# Designing a nanobody against Klosneuvirinae riboflavin kinase

Target, riboflavin kinase from Klosneuvirinae: MEFPIRTSGVVIHGFGRGSKQLGFPTANLDIHIDNCDNGVFYGYANLPNEPKQKMVMSIGNNPHFENINKTYEVHILKNYDNDFYGEILTIEILGKIRDMKKFNSLDELIKAIEEDIEYAINKLNIKI

Starting nanobody (VHH): EVQLVESGGGLVQAGGSLRLSCVASGITLENGASAWYRQPPGNERDWVATIRKNKTYAADSVKGRFTVSRDNAKNTLYLQMNSLEPEDTATYYCWDAKDQIWGQGTLVTVSS

The site spans the target's strand residues Ser8, Val10, Ile12, Asn46, Gly86, Glu87, Ile88 and Thr90, and its loop residues Asp30, Pro48, Asn49 and Tyr85. The binder meets it with both CDR loops and framework. Numbering is sequential along each chain and follows no antibody scheme. Every structure and binding verdict here comes from prediction, not measurement.

Each candidate makes replacements in the parent sequence, the best design so far. Replaced residues always belong to the binder.

## The binder's three loops

Does replacing Thr50 with Ala, Ala97 with Arg and Gln100 with Arg raise predicted binding? Thr50, in CDR2, hydrogen-bonds to the backbone of target Gly86 and rests on target Ile88. In CDR3, Ala97 grazes target Ser8 and Ile88, while Gln100 hydrogen-bonds to target Asn46 and lies against target Thr90.

Result: It doesn't; predicted binding falls sharply. No reliable bound arrangement emerges. A lost backbone hydrogen bond or crowding by the arginines could be responsible.

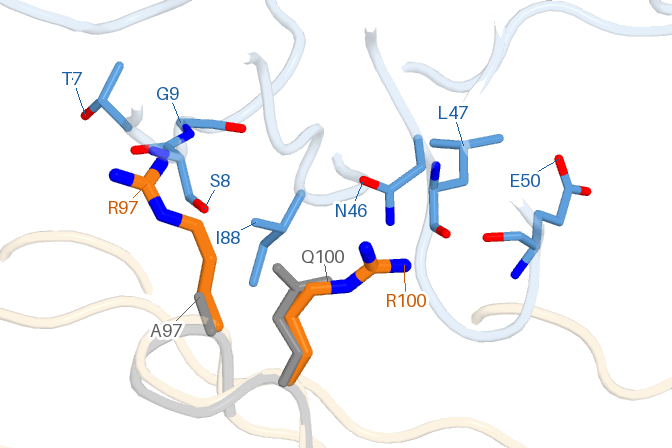
Gln100 to Arg and Ala97 to Arg, laid onto the parent's pose near target Ser8, Asn46 and Ile88, with old side chains gray, new ones orange and target residues blue. These views use one predicted model apiece and draw its polar contacts as dashes; some don't hold up in repeat predictions, and the text doesn't count them.

Is the candidate with Leu29 to Phe, Ala58 to Tyr and Lys98 to Val a gain, a loss or neutral for predicted binding? The old residues sit in CDR1, CDR2 and CDR3 respectively, and none keeps in steady touch with the target.

Result: A predicted gain, and this becomes the parent sequence. The new residues make no lasting target contact either, so the contacts don't explain the improvement, and no single replacement can be credited.

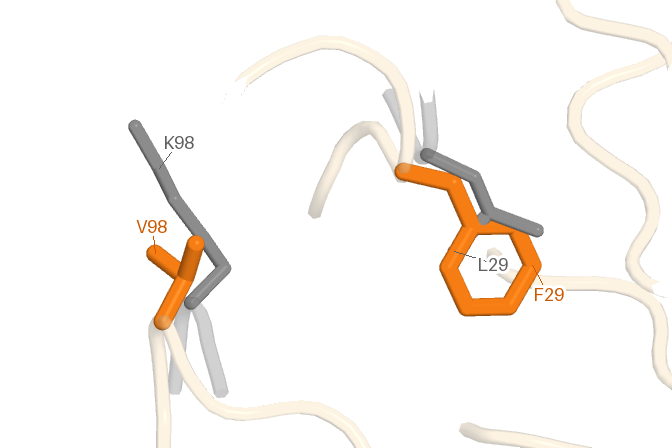
Lys98 to Val and Leu29 to Phe, with no target residue near enough to draw.

## CDR2 beside target Val10

Is the Arg52 to Asn candidate predicted to be a stronger binder? Arg52 lies against target Gly9 and Val10 and hydrogen-bonds to the backbone of target Asp30.

Result: Yes, it is predicted to be stronger, and Asn52 is carried forward. Asn52 keeps only the contact with target Val10. Elsewhere, binder Arg45 gains a backbone hydrogen bond to target Asn49, and binder Gln100 gains hydrogen bonds to target Arg6 and Ser8. Binder Tyr37 lets go of target Glu87, and binder Trp47 of target Tyr85. The shorter side chain may let the whole nanobody settle differently.

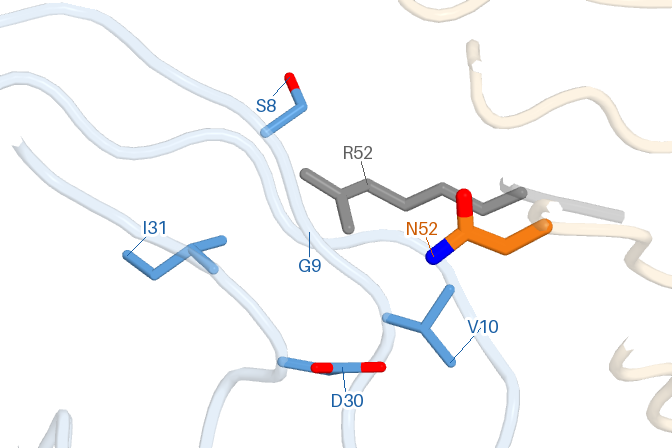
Arg52 to Asn, near target Gly9, Val10 and Asp30.

Would you expect Tyr57 to Lys to help the binder engage the target? The tyrosine sits against target Val10, Tyr85 and Gly86.

Result: No, it is expected to hinder engagement severely. The binder can no longer be placed with confidence. A flexible, charged chain is probably a poor substitute for a broad ring on this largely nonpolar patch.

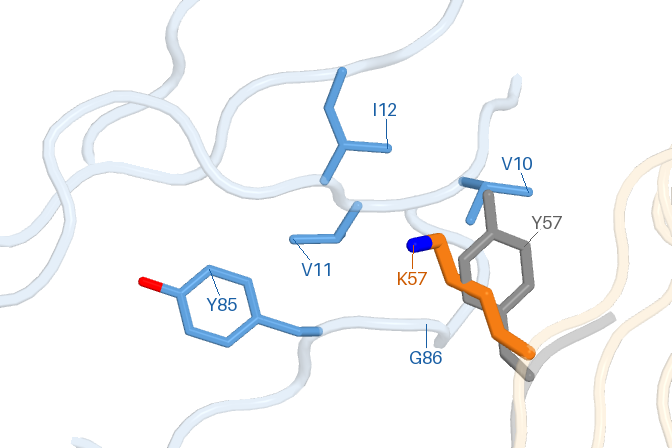
Tyr57 to Lys, near target Val10, Tyr85 and Gly86.

Imagine a candidate that differs from the parent sequence only by Asn52 to Asp, at a position touching target Val10. How would its predicted affinity compare?

Result: Predicted affinity is roughly unchanged, and Asn52 stays. Asp52 still touches target Val10 but brings a negative charge close to target Asp30. Its similar shape may preserve the fit, with any repulsion apparently costing little.

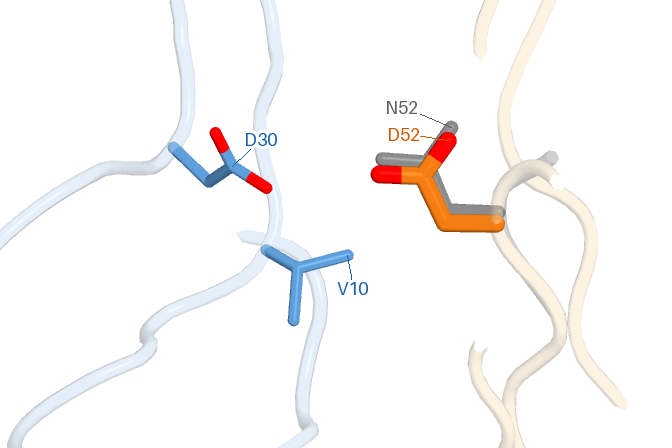
Asn52 to Asp, near target Val10 and Asp30.

## CDR3 and binder position 57

Does Ala97 to Thr raise predicted binding? The alanine only brushes target Ser8 and Ile88.

Result: It doesn't; it lowers predicted binding greatly. Thr97 settles against target Ile88, and binder Asn52 gains a hydrogen bond to target Asp30. However, binder Gln100 loses its hold on target Thr90, and binder Arg45 its backbone bond to target Asn49. Threonine branches close to the backbone, which may nudge CDR3 out of position.

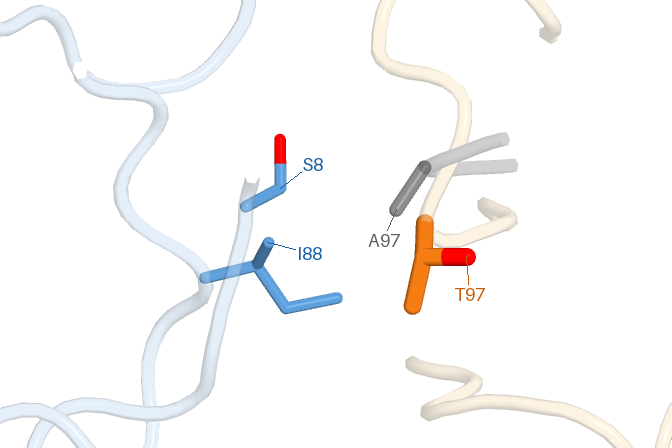
Ala97 to Thr, near target Ser8 and Ile88.

Would you label Tyr57 to Thr plus Trp95 to Phe a predicted gain, a loss or neutral? Tyr57 covers target Val10, Tyr85 and Gly86, while Trp95, in CDR3, spans target Pro48 and Ile88.

Result: A large predicted loss, with no dependable model of the complex. Both side chains shrink, so either or both may leave nonpolar surface uncovered.

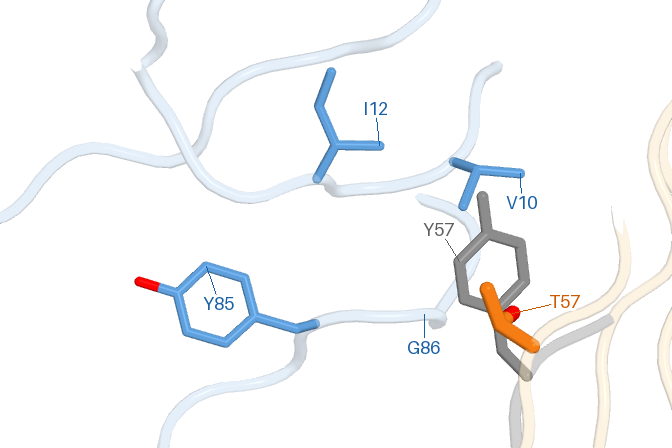
Tyr57 to Thr, near target Val10, Ile12, Tyr85 and Gly86.

Does Tyr57 to Leu alone make a stronger binder in the prediction? It removes the ring that meets target Val10, Tyr85 and Gly86.

Result: No, the modelled binder is much weaker. Leu57 retains target Tyr85 and Gly86 but not Val10, and binder Arg45 loses its backbone bond to target Asn49. Binder Tyr37 regains its hydrogen bond to target Glu87, while binder Trp47 contacts target Tyr85 and bonds to the Gly86 backbone. These additions don't compensate, suggesting that position 57 needs tyrosine's reach or shape as well as nonpolar character.

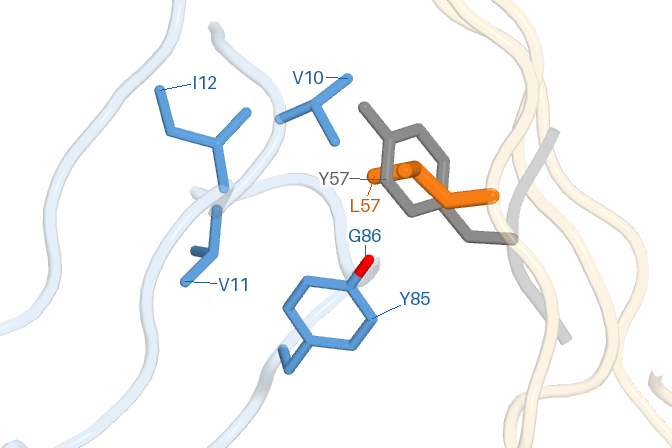
Tyr57 to Leu, near target Val10, Tyr85 and Gly86.

Should Ala33 to Arg, Tyr57 to Phe and Gln100 to Tyr together help engagement? Ala33, in CDR1, rests on target Ile88, and Tyr57 on target Val10, Tyr85 and Gly86. Gln100 now hydrogen-bonds to target Arg6, Ser8 and Thr90, and also lies against Thr90.

Result: No, they are predicted to hinder it badly, leaving the binder's placement uncertain. Arginine may crowd target Ile88, and tyrosine may fail to reproduce the amide's hydrogen bonds. This candidate cannot show whether Phe57 alone would be tolerated.

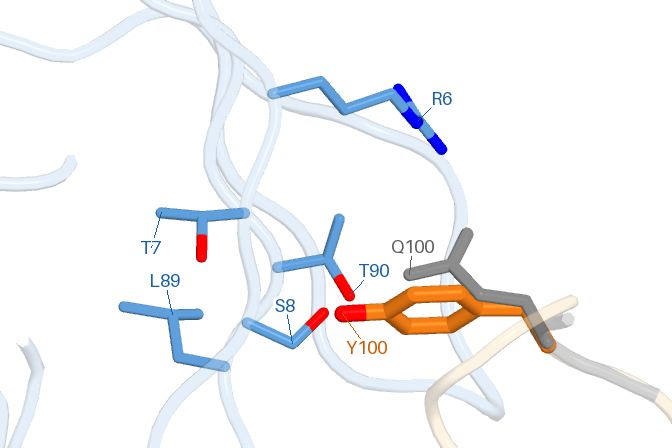
Gln100 to Tyr, laid onto the parent's pose near target Arg6, Ser8 and Thr90.

Suppose the only differences from the parent sequence are Trp95 to Met and Ala97 to His. Trp95 leans on target Pro48 and Ile88, and Ala97 skims target Ser8 and Ile88. How would predicted affinity compare?

Result: Predicted affinity is lower than the parent's. Met95 keeps the tryptophan's partners, and His97 presses against target Ser8 and Ile88, with a backbone hydrogen bond to Ser8. Binder Tyr37 bonds to target Glu87, and binder Tyr57 reaches target Ile12. Yet hydrogen bonds disappear between binder Gln100 and target Arg6 and Ser8, and between binder Arg45 and target Asn49. The new contacts may not repay those losses and the missing indole ring.

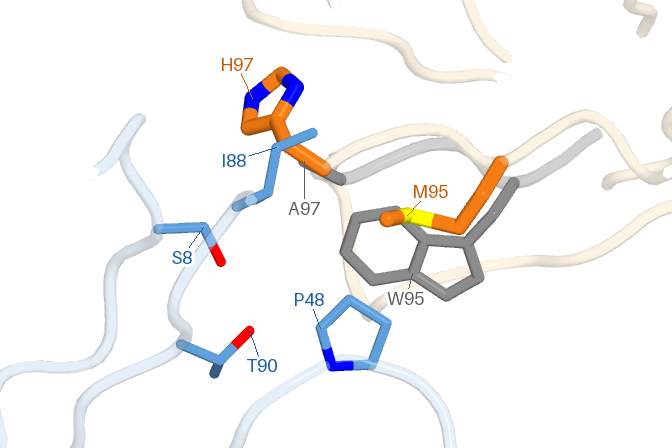
Trp95 to Met and Ala97 to His, near target Ser8, Pro48, Ile88 and Thr90.

Do Tyr57 to Pro and Gln100 to Met raise predicted binding? Tyr57 contacts target Val10, Tyr85 and Gly86, and Gln100 hydrogen-bonds to target Arg6, Ser8 and Thr90.

Result: They don't; predicted binding drops steeply, and no trustworthy complex emerges. Proline removes the aromatic ring and constrains the backbone, while methionine lacks glutamine's amide. Either could contribute.

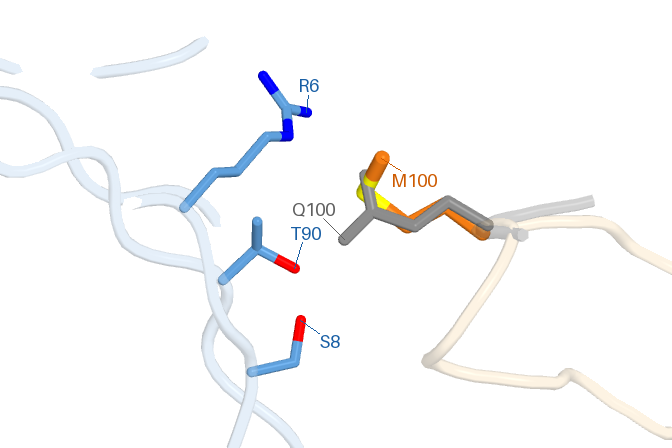
Gln100 to Met, near target Arg6, Ser8 and Thr90.

Is Trp95 to Arg a gain, a loss or neutral for computed binding? The tryptophan lies across target Pro48 and Ile88.

Result: A large computed loss. The binder finds no convincing position, probably because a charged group suits these nonpolar partners poorly.

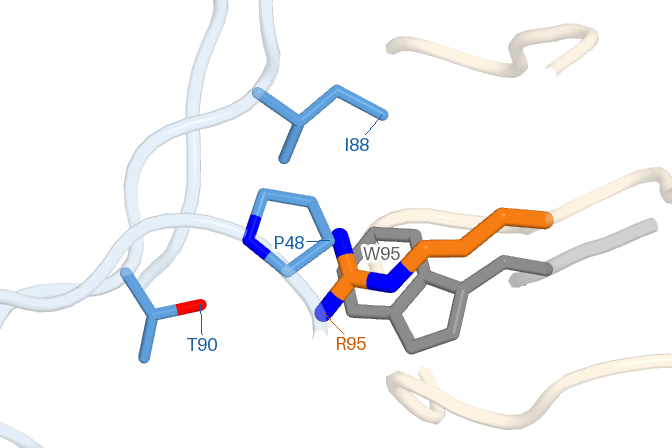
Trp95 to Arg, near target Pro48, Ile88 and Thr90.

## Around target Ile88 and Gly86

Is the candidate with Ala33 to Pro and Ser34 to Met predicted to bind more strongly? Both positions are in CDR1, where Ala33 rests on target Ile88 and Ser34 only just reaches it.

Result: Yes, predicted binding is stronger, and both replacements enter the parent sequence. Pro33 contacts target Ser8 as well as Ile88, while Met34 still only grazes Ile88. Binder Tyr37 recovers its hydrogen bond to target Glu87, and binder Gln100 trades its bonds to target Arg6 and Ser8 for a bond to target Asn46. Proline may fill space and stiffen the loop, although its effect cannot be separated from methionine's.

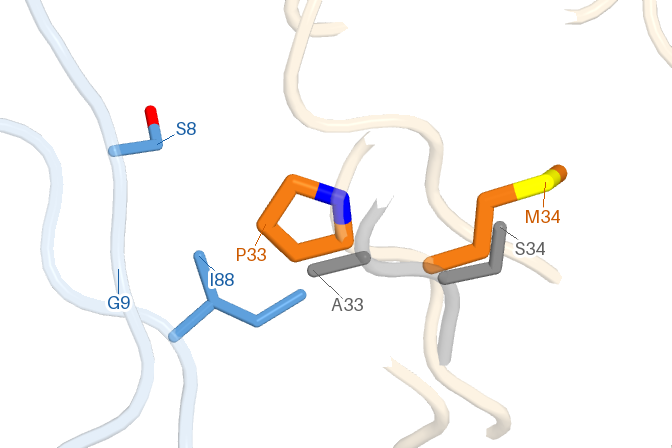
Ala33 to Pro and Ser34 to Met, near target Ser8, Gly9 and Ile88.

Would you expect Lys55 to Ala, Tyr57 to Gly and Trp95 to Tyr to help engagement? Lys55, in CDR2, forms a salt bridge with target Asp30. Tyr57 now meets target Val10 and Gly86, and Trp95 meets target Pro48 and Ile88.

Result: No, predicted engagement is far poorer, with no reliable bound structure. Losing the charge pair, the tyrosine ring or the larger indole could each matter.

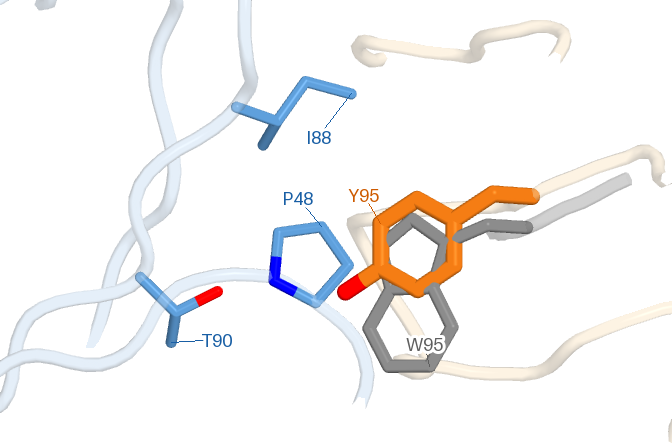
Trp95 to Tyr, near target Pro48, Ile88 and Thr90.

Picture the parent sequence with just Thr50 to Asn and Trp95 to Tyr. Both old residues touch target Ile88; Thr50 also bonds to the backbone of target Gly86, and Trp95 contacts target Pro48. How would predicted affinity compare?

Result: Predicted affinity is far lower, and the complex cannot be modelled confidently. Asparagine can form hydrogen bonds and tyrosine is aromatic, but their shapes may not fit around target Ile88. Neither replacement is tested alone.

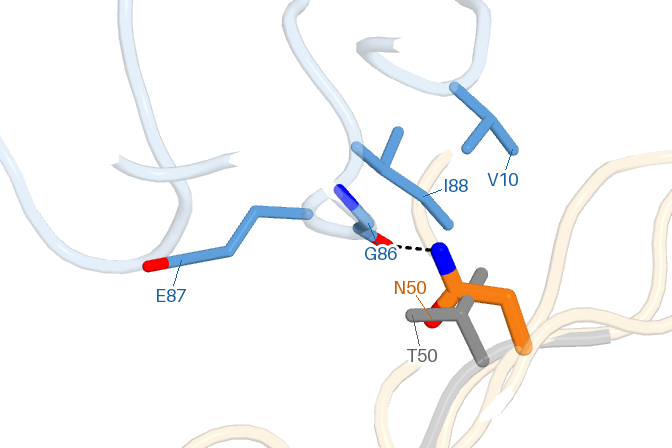
Thr50 to Asn, near target Val10, Gly86, Glu87 and Ile88.

Do Pro33 to Ala, Thr50 to Asp and Trp95 to Leu raise predicted binding? Each old residue touches target Ile88. Pro33 also meets target Ser8, Thr50 bonds to the backbone of target Gly86, and Trp95 meets target Pro48.

Result: They don't; predicted binding is much reduced, with no well-defined docking position. The smaller side chains may loosen the packing, and charged aspartate is probably a poor stand-in for threonine beside a nonpolar residue.

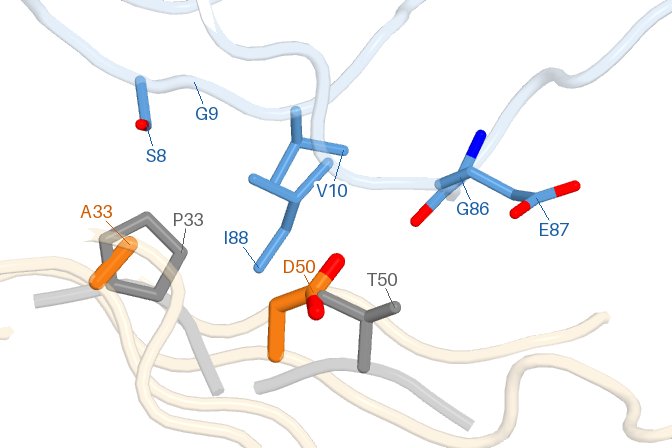
Thr50 to Asp and Pro33 to Ala, near target Ser8, Gly86 and Ile88.

## The whole interface

The best design carries Leu29 to Phe, Ala33 to Pro, Ser34 to Met, Arg52 to Asn, Ala58 to Tyr and Lys98 to Val. Its predicted binding is far better than the starting nanobody's, and its interface is modelled with confidence.

Final sequence: EVQLVESGGGLVQAGGSLRLSCVASGITFENGPMAWYRQPPGNERDWVATINKNKTYYADSVKGRFTVSRDNAKNTLYLQMNSLEPEDTATYYCWDAVDQIWGQGTLVTVSS

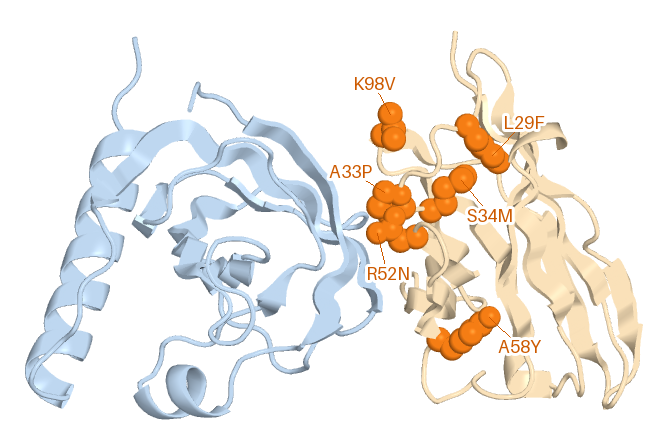
The final complex, with the target pale blue, the binder pale orange and side chains that differ from the start shown as orange spheres.

The predictions favor large aromatic side chains on the target's nonpolar patches: binder Tyr57 over target Val10 and Gly86, and binder Trp95 over target Pro48 and Ile88. Every candidate that replaces either fares worse, though many carry other changes too. Around target Ile88, they favor compact binder residues: Pro33 (accompanied by Met34), Thr50 with its bond to the target backbone, and Ala97. At binder position 52, short, polar Asn is preferred to Arg, and Asp does about as well as Asn.

The favored design also keeps binder Gln100 bonded to target Asn46 and Thr90, and binder Lys55 paired with target Asp30, although neither these nor Thr50 is replaced alone. Its framework residues Tyr37, Trp47 and Trp102 together cover target Pro48, Asn49, Gly86 and Glu87, and are never varied. The predictions argue against charged or smaller nonaromatic side chains at binder positions 57 and 95, and against threonine at 97.